# Side-chain replacements in a minibinder for a bacterial DUF4272 protein

A binder for this site on a bacterial DUF4272 domain-containing protein had to cover nonpolar side chains while accommodating the charges of both signs that surround them. The surface is largely helical, with leucine, phenylalanine and isoleucine lying among glutamate, arginine, histidine and serine. Burying nonpolar groups is generally favorable, but a polar group that is stripped of water needs a new partner. All structures and binding effects described here were computed, and none was measured.

Target sequence: MTPEKRKENSEKILAEKGISFLAGLPMTEPAGEITLKSFDAVCRRAVAALLCTQVAIELNEDHTEEAGRFFNLIKHFDVSDNLNAKESKLFNGEASRQDVIDIVWEYECCWALFWALGLVDDITDASSICDCIQSIRFVSQCEGLDDFKSRCSLRSADDILDMLDLYYRYHWAVVQHDNIDPACSAGDLNSEVVFERRRGLEWLISDTEDWHDISLDT

Starting design, a minibinder of 67 residues: GTPEYEVLAIPNIEVRGVTKETYQEIKEAIREYYAKKYGVPEDNVVIFLFPEENEATVIVIRKKEEQ

The predicted pose of the binder on its target:
């Protein structure tokens, strides 16, 4: 869709869900003016992040041997060079408690990437966390990175921008409700889900490598 | 880079009666079985246990020999 039509459709969805919106919020860039991350980069990011959630979960429970086994799986998928700064801290024993929390929330960033890769049909519903078991299965069923890639197809820039425009407006609503005006309706939106899925969607259209470095202001 | 490991098997198994108290024991039993069956170190048996689904996915890998 054009940026104008995209905005109109997003606002229609918000109205139907009883979620407040600001009509003056910016529109997305046209699809022709953005460059998506490559299919290979998206696949590698999704696999690396998903497996790092498993490492973080095991380390949070003091299961260092089990965390090491997931690290061996990361090497098998050949995504060791695709770790972000916080993920690298896990493996060096330097991750803070907040780093571990942030990495576990990457489940939701990954869900947005799985959607962009055609593994998940729709992410319009942001009322609850993703299907974590299904997220794991997308990776655990594969013999390696090439097998994972064979199951994926990257969506168009138009499709990604359509969803990003929706999540930008969701994000405004949750921030407004949570921090500024409680009378502003965020409907049933989960603030953390909205924030983290927007992070994944913004990363797809960004030249920024580490998605924790992306500014998610409105 | 090239993959450092190769896959030997990806068994999907039914596992019932997993509780918080038995979770680690069951994982260790599964790991021991598959490590022995495929002749690999236990660190090369990665287990995804899904108590609510009564199942586990196991990935058995072997480190490739260096040349």
């Amino acid at each position: 869709m054009t940026p104008e039509k995209r905005k109109e459709n997003s606002e229609k969805i918000l109205a139907e869900k009883g979620i407040s919106f600001l009509a003056g919020l910016p529109m997305t860039e046209p699809a022709g003016e953005i460059t998506l991350k490559s299919f290979d980069a998206v696949c590698r990011r999704a696999v690396a992040a998903l497996l790092c959630t498993q490492v973080a979960i095991e380390l949070n429970e003091d299961h260092t041997e089990e965390a090491g086994r997931f690290f061996n799986l990361i090497k098998h998928f050949d995504v060791s060079d695709n770790l972000n700064a916080k993920e690298s801290k896990l493996f060096n024993g330097e991750a803070s408690r907040q780093d571990v929390i942030d990495i576990v929330w990457e489940y939701e960033c990954c869900w947005a990437l799985f959607w962009a890769l055609g593994l998940v049909d729709d992410i319009t519903d942001a009322s609850s966390i993703c299907d974590c078991i299904q997220s794991i299965r997308f990776v655990s069923q594969c013999e390696g990175l090439d097998d994972f890639k064979s199951r994926c197809s990257l969506r168009s820039a138009d499709d990604i921008l359509d969803m990003l425009d929706l999540y930008y407006r969701y994000h405004w609503a949750v921030v407004q409700h949570d921090n500024i005006d409680p009378a502003c309706s965020a409907g049933d939106l989960n603030s953390e889900v909205v924030f983290e899925r927007r992070r994944g969607l913004e990363w797809l259209i960004s030249d920024t490598e580490d998605w924790h470095d992306i500014s998610l202001d409105t | 880079g090239t993959p450092e490991y190769e896959v030997l098997a990806i068994p999907n198994i039914e596992v019932r009666g997993v509780t918080k108290e038995t979770y680690q024991e069951i994982k260790e039993a599964i790991r021991e079985y598959y490590a022995k069956k495929y002749g690999v170190p236990e660190d090369n048996v990665v287990i995804f246990l899904f108590p609510e689904e009564n199942e586990a996915t196991v990935i058995v890998i072997r480190k490739k020999e260096e040349q």

In the starting model, the binder's third and fourth strands lay across the target's nonpolar residues Phe70, Leu73, Ile133 and Ile136. Its first helix faced target Glu58, Glu66 and Arg69, and its first strand reached target Asn72, Lys75, His76 and Glu143. Each variant carried a single replacement and was compared with the working design, meaning the best one found up to that point.

## 1. I61V

The replacement I61V, in the binder's fourth strand, gave a large predicted loss. Ile61 had rested against target Asn72 and His76, whereas the valine variant could not be placed on the target with confidence. Valine keeps the branching that suits a strand but is one carbon shorter, so isoleucine's extra reach may have been needed to meet these residues. The starting design remained the working design.

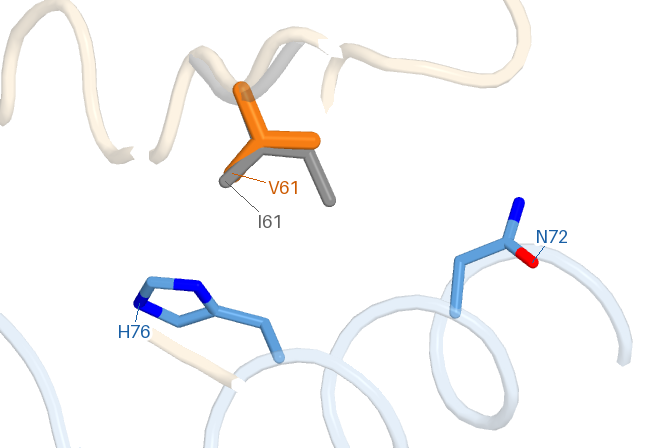
I61V laid onto the earlier design's pose beside target Asn72 and His76, with the old side chain gray, the new one orange and the target's residues blue. In every panel, a dashed line is a polar contact in that particular model; the text counts only contacts that most of the models share.

## 2. I61F

At the same position, I61F was expected to hurt binding. The binder adopted a different pose, in which Phe61 lay against target Ile133 and Ile136 instead of Asn72 and His76. An aromatic ring is a reasonable partner for isoleucines, but the new arrangement did not make up for the old one. Since both a smaller and a larger nonpolar residue fared worse, the position appeared to depend on shape as well as hydrophobicity. Ile61 was retained.

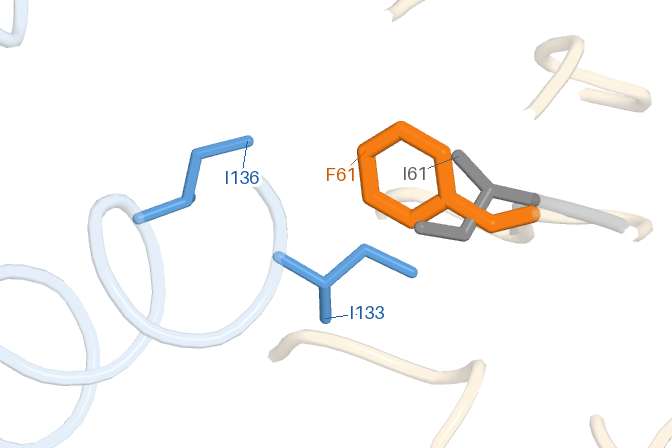
I61F with target Ile133 and Ile136, the old binder laid onto the new pose.

## 3. D43N

A large predicted loss followed D43N, in a binder loop. Asp43 had lain against target Arg69 and formed a salt bridge with it, while its backbone hydrogen-bonded to target Asn72. With asparagine, no reliable pose emerged. The amide is nearly the same size as the carboxylate and leaves the backbone groups available, which pointed to the missing negative charge as the likely cause. The working design kept its aspartate.

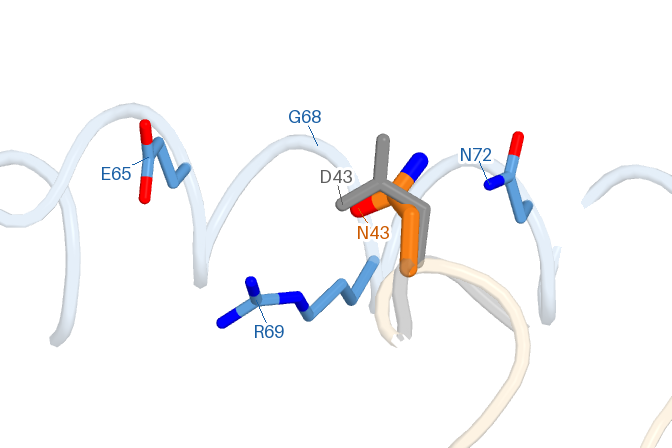
D43N laid onto the earlier design's pose, with target Glu65, Gly68, Arg69 and Asn72.

## 4. T2L

T2L, in the loop at the binder's amino terminus, produced a predicted loss. Thr2 had only grazed target Asp78, and Leu2 found no consistent partner on the target. A nonpolar side chain has little to offer a carboxylate and may simply have been left exposed to water, although so faint an original contact did not fully explain the result. The variant was set aside.

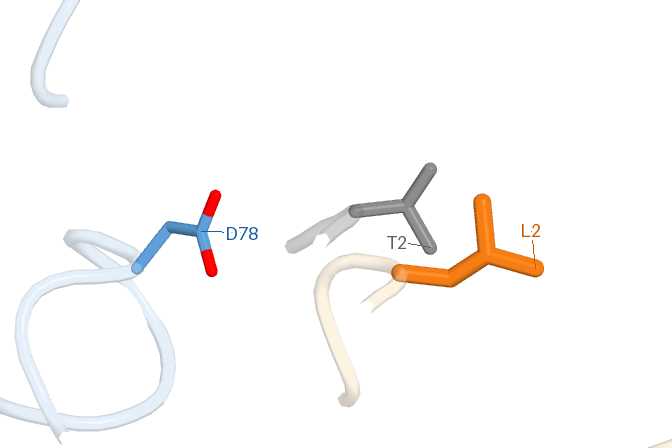
T2L and target Asp78.

## 5. R31D

Reversing a charge in the binder's first helix with R31D was expected to hurt binding greatly. Arg31 had formed a salt bridge with target Glu66 and lain alongside target Arg69, despite their like charges. Aspartate might in principle have paired with Arg69, but the variant yielded no dependable model of the complex. The short acidic side chain probably gave up the contact along Arg69 while turning attraction to Glu66 into repulsion. Arg31 stayed.

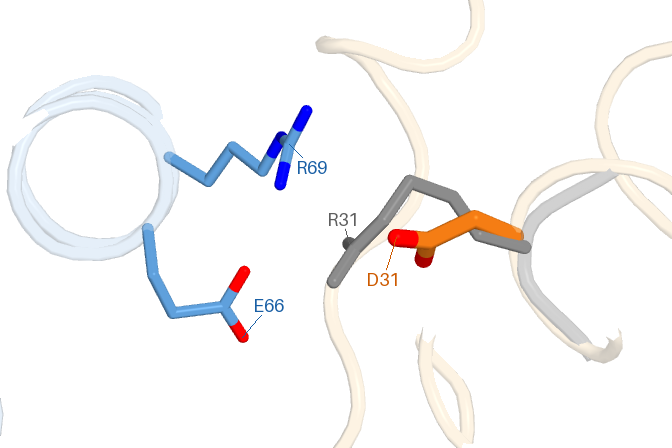
R31D laid onto the earlier design's pose, with target Glu66 and Arg69.

## 6. I47V

For I47V, in the binder's third strand, the outcome was a large predicted loss. Ile47 had made only marginal contact with target Glu66 and Phe70, yet with valine the binder's position became uncertain. The contacts did not account for an effect of this size. Side chains alternate between the faces of a strand, so Ile47 may have supported the binder's own fold while its neighbors, Val46 and Phe48, met the target. The replacement was not adopted.

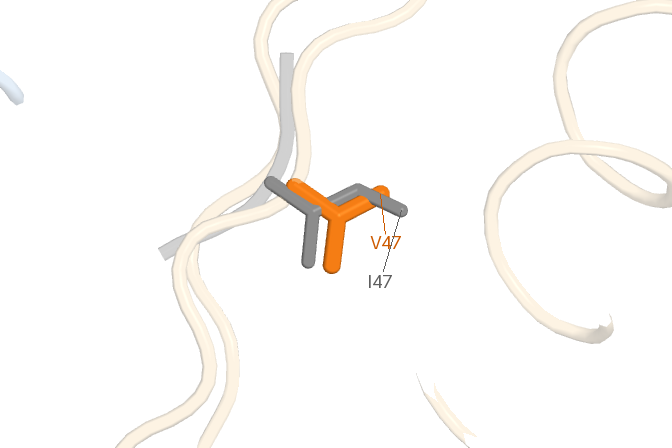
I47V laid onto the earlier design's pose, with no target residue close enough to be drawn.

## 7. F48N

F48N, one residue further along the third strand, led to a large predicted loss. The ring of Phe48 had sat among target Phe70, Leu73, Ile136 and Ser140, bridging the two helical stretches of the site. The asparagine variant had no well-defined pose. A small amide would cover much less of this mostly nonpolar patch and would be costly to remove from water, which plausibly explained the result. The working design was unchanged.

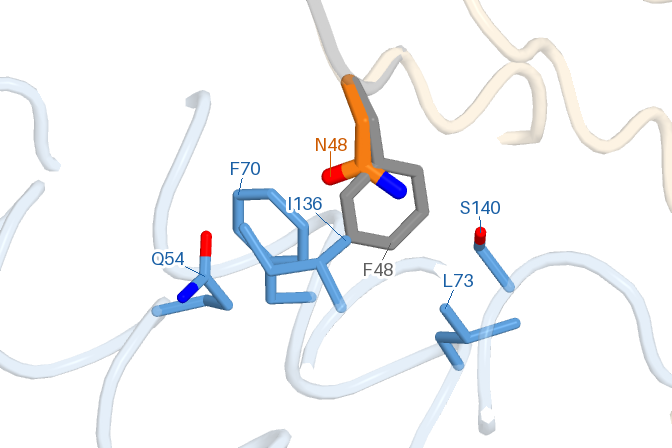
F48N laid onto the earlier design's pose, with target Gln54, Phe70, Leu73, Ile136 and Ser140.

## 8. V7L

V7L, in the binder's first strand, gave a predicted gain. Val7 had touched both His76 and Glu143 of the target, and Leu7 kept only the contact with Glu143. Elsewhere, binder Gln24 acquired a hydrogen bond to target His63. The longer side chain, which branches further from the backbone, may have let the binder settle a little differently, but the local contacts offered no clear explanation. This variant became the working design.

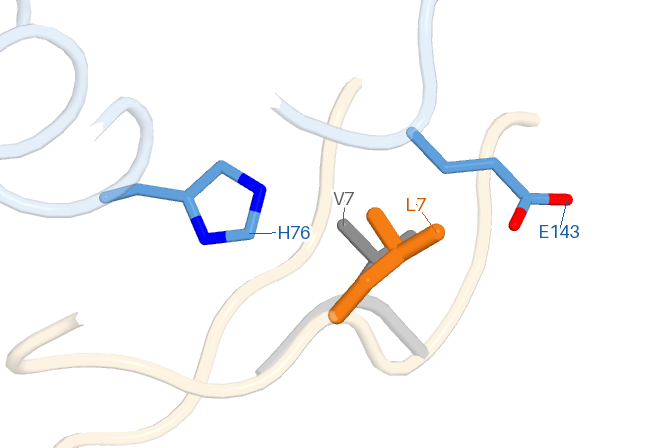
V7L with target His76 and Glu143.

## 9. T57D

T57D, in the binder's fourth strand, was expected to help binding greatly. Thr57 had scarcely reached target Ser140, whereas Asp57 sat against it and formed a hydrogen bond. Binder Phe50 also came into contact with target Arg137. A carboxylate is a strong acceptor for a serine hydroxyl, so the replacement probably supplied a good partner for a polar group at the border of the nonpolar patch. The working design now carried both V7L and T57D.

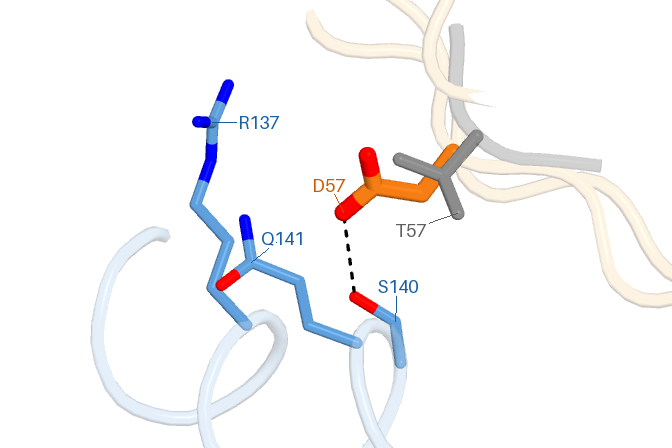
T57D with target Arg137, Ser140 and Gln141.

## 10. Q24M

Q24M, in the binder's first helix, left predicted binding essentially unchanged. Gln24 had both touched and hydrogen-bonded to target His63, and Met24 preserved the touch without the bond. The bond therefore seemed to add little beyond what a flexible side chain of similar length could provide. This also made it a doubtful explanation for the predicted gain from V7L, with which it had first appeared. The working design kept Gln24.

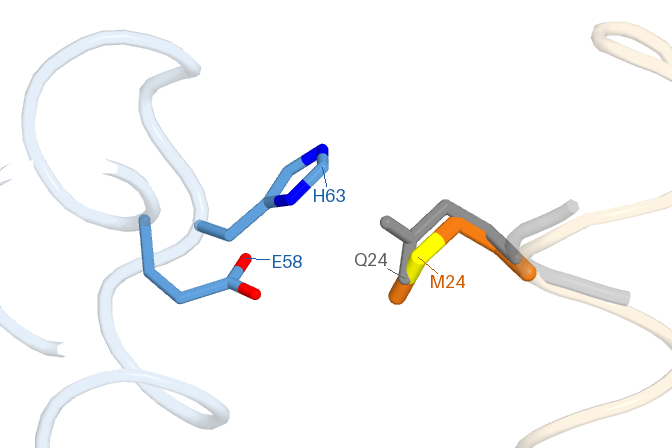
Q24M with target Glu58 and His63.

## 11. K27R

With K27R, also in the first helix, the prediction stayed about level. Lys27 had formed salt bridges with target Glu58 and Glu66. Arg27 maintained both and additionally rested against Glu66. The acidic pair appeared to be satisfied by either long, positively charged side chain, with no evident benefit from the broader guanidinium group. Lys27 was retained.

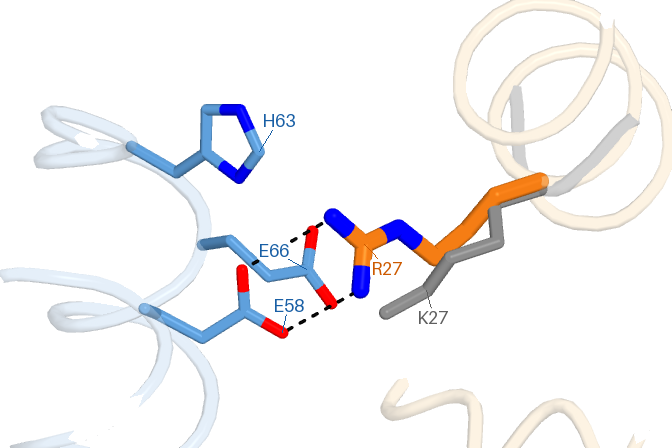
K27R with target Glu58, His63 and Glu66.

## 12. G1P

At the binder's amino terminus, G1P made no appreciable difference to predicted binding. Glycine and proline alike merely brushed target Asp78. The two differ sharply in backbone freedom, but that probably mattered little at a chain end on the fringe of the interface. The replacement was not carried forward.

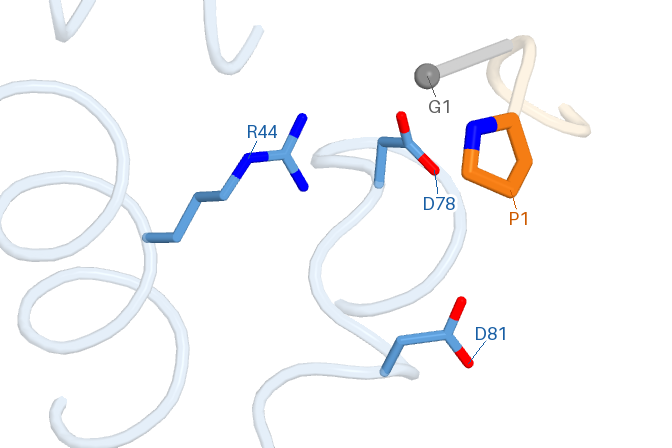
G1P with target Arg44, Asp78 and Asp81.

## 13. F50N

The third-strand replacement F50N brought a large predicted loss. In the working design, Phe50 covered target Ile133 and Ile136 and touched Arg137. With asparagine in its place, no trustworthy pose was obtained. As at position 48, a small polar group was presumably a poor substitute for a broad ring over aliphatic side chains, and the Asp57 already present did not compensate. Phe50 remained.

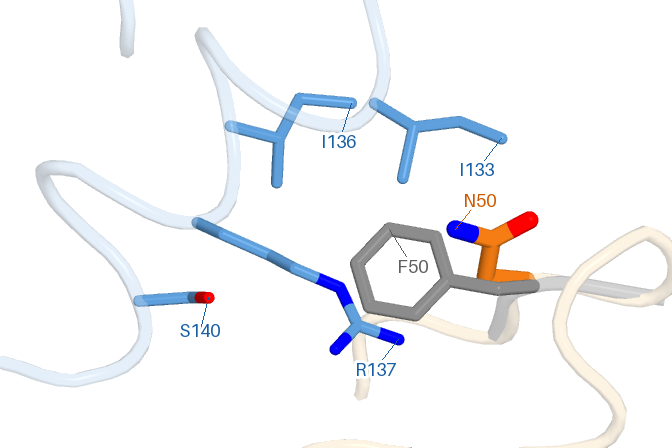
F50N laid onto the earlier design's pose, with target Ile133, Ile136, Arg137 and Ser140.

## 14. I59W

I59W, in the binder's fourth strand, was expected to hurt binding severely. Ile59 had fitted against target Leu73 and Ser140. Trp59 kept those partners, extended to target His76, Phe77, Cys142 and Glu143, and hydrogen-bonded to the backbone of Ser140. Binder Tyr5 also regained a backbone hydrogen bond to His76, but Asp57 no longer sat snugly against Ser140. The bulky indole may have crowded this region and disturbed the fit of Asp57, so that wider contact did not mean a better interface. The variant was discarded.

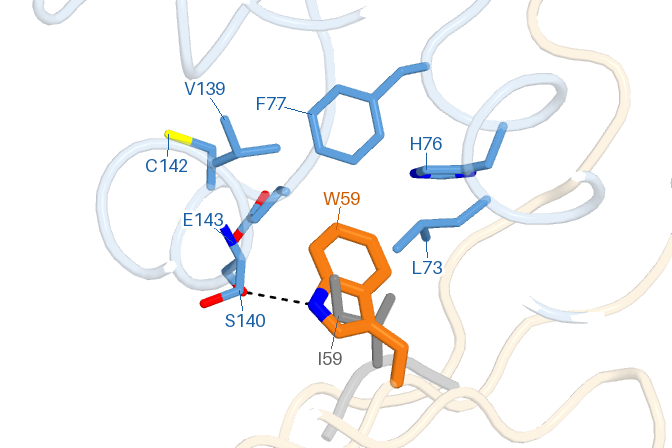
I59W with target Leu73, His76, Phe77, Val139, Ser140, Cys142 and Glu143.

## 15. I59G

Removing the same side chain through I59G resulted in a predicted loss. Gly59 made no sustained contact with the target, and a new contact between binder Pro3 and target Asp78 did not offset this. Glycine probably left a gap over Leu73 and Ser140, and it also tends to destabilize strands. Together with the more damaging tryptophan, this suggested a space suited to a medium-sized side chain. Ile59 was kept.

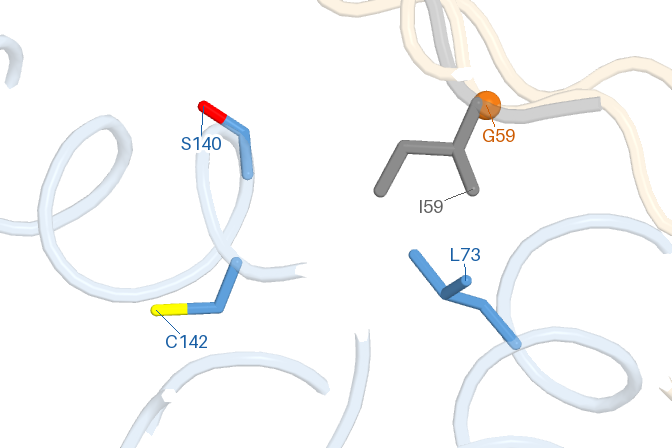
I59G with target Leu73, Ser140 and Cys142.

## 16. D57S

D57S, in the fourth strand, came out as a predicted loss. Where Asp57 had pressed against target Ser140 and hydrogen-bonded to it, Ser57 made only a glancing contact, much as the original threonine had. Neither short hydroxyl side chain reproduced the bond, which suggested that aspartate's reach, its charge or both were responsible. The working design retained Asp57.

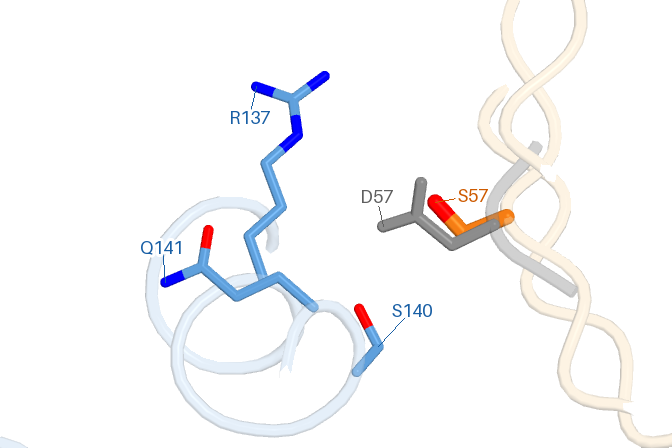
D57S with target Arg137, Ser140 and Gln141.

## The final design and the preferences of the site

The best design overall differed from the start by V7L and T57D. It showed a large predicted gain over the starting design, and its interface was modelled with confidence.

Final design: GTPEYELLAIPNIEVRGVTKETYQEIKEAIREYYAKKYGVPEDNVVIFLFPEENEADVIVIRKKEEQ

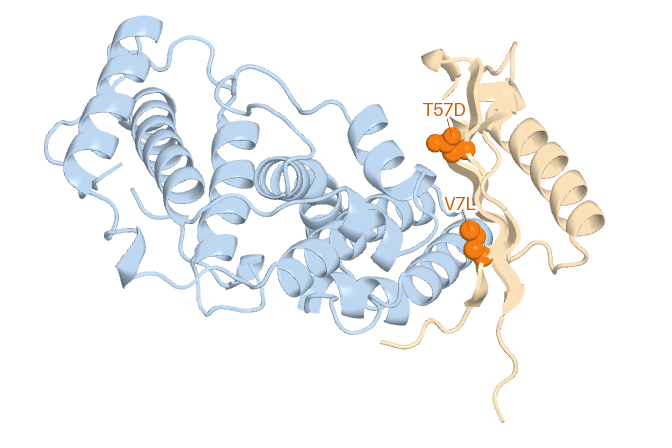
The whole final complex, with the target pale blue, the binder pale orange and the side chains that differ from the start as orange spheres.

The predictions favored a closely fitted nonpolar center. Phenylalanines at binder positions 48 and 50 covered the target surface formed by Phe70, Leu73, Ile133 and Ile136. Isoleucine was preferred at 59, against target Leu73 and Ser140, and at 61, against target Asn72 and His76. It was also preferred at 47, possibly for the sake of the fold, while leucine outperformed valine at 7, beside target Glu143.

Around this center, the predictions favored specific polar partners: aspartate at binder position 57 for target Ser140, aspartate at 43 for target Arg69, and arginine at 31 for target Glu66. Either lysine or arginine served at 27, facing target Glu58 and Glu66, and positions 1 and 24 tolerated the replacements tried. The changes to avoid, on this computed evidence, were small polar residues in place of the aromatic rings, neutralizing Asp43 or reversing the charge of Arg31, a short hydroxyl side chain at 57, leucine at 2, and either shrinking or enlarging the isoleucines at 59 and 61.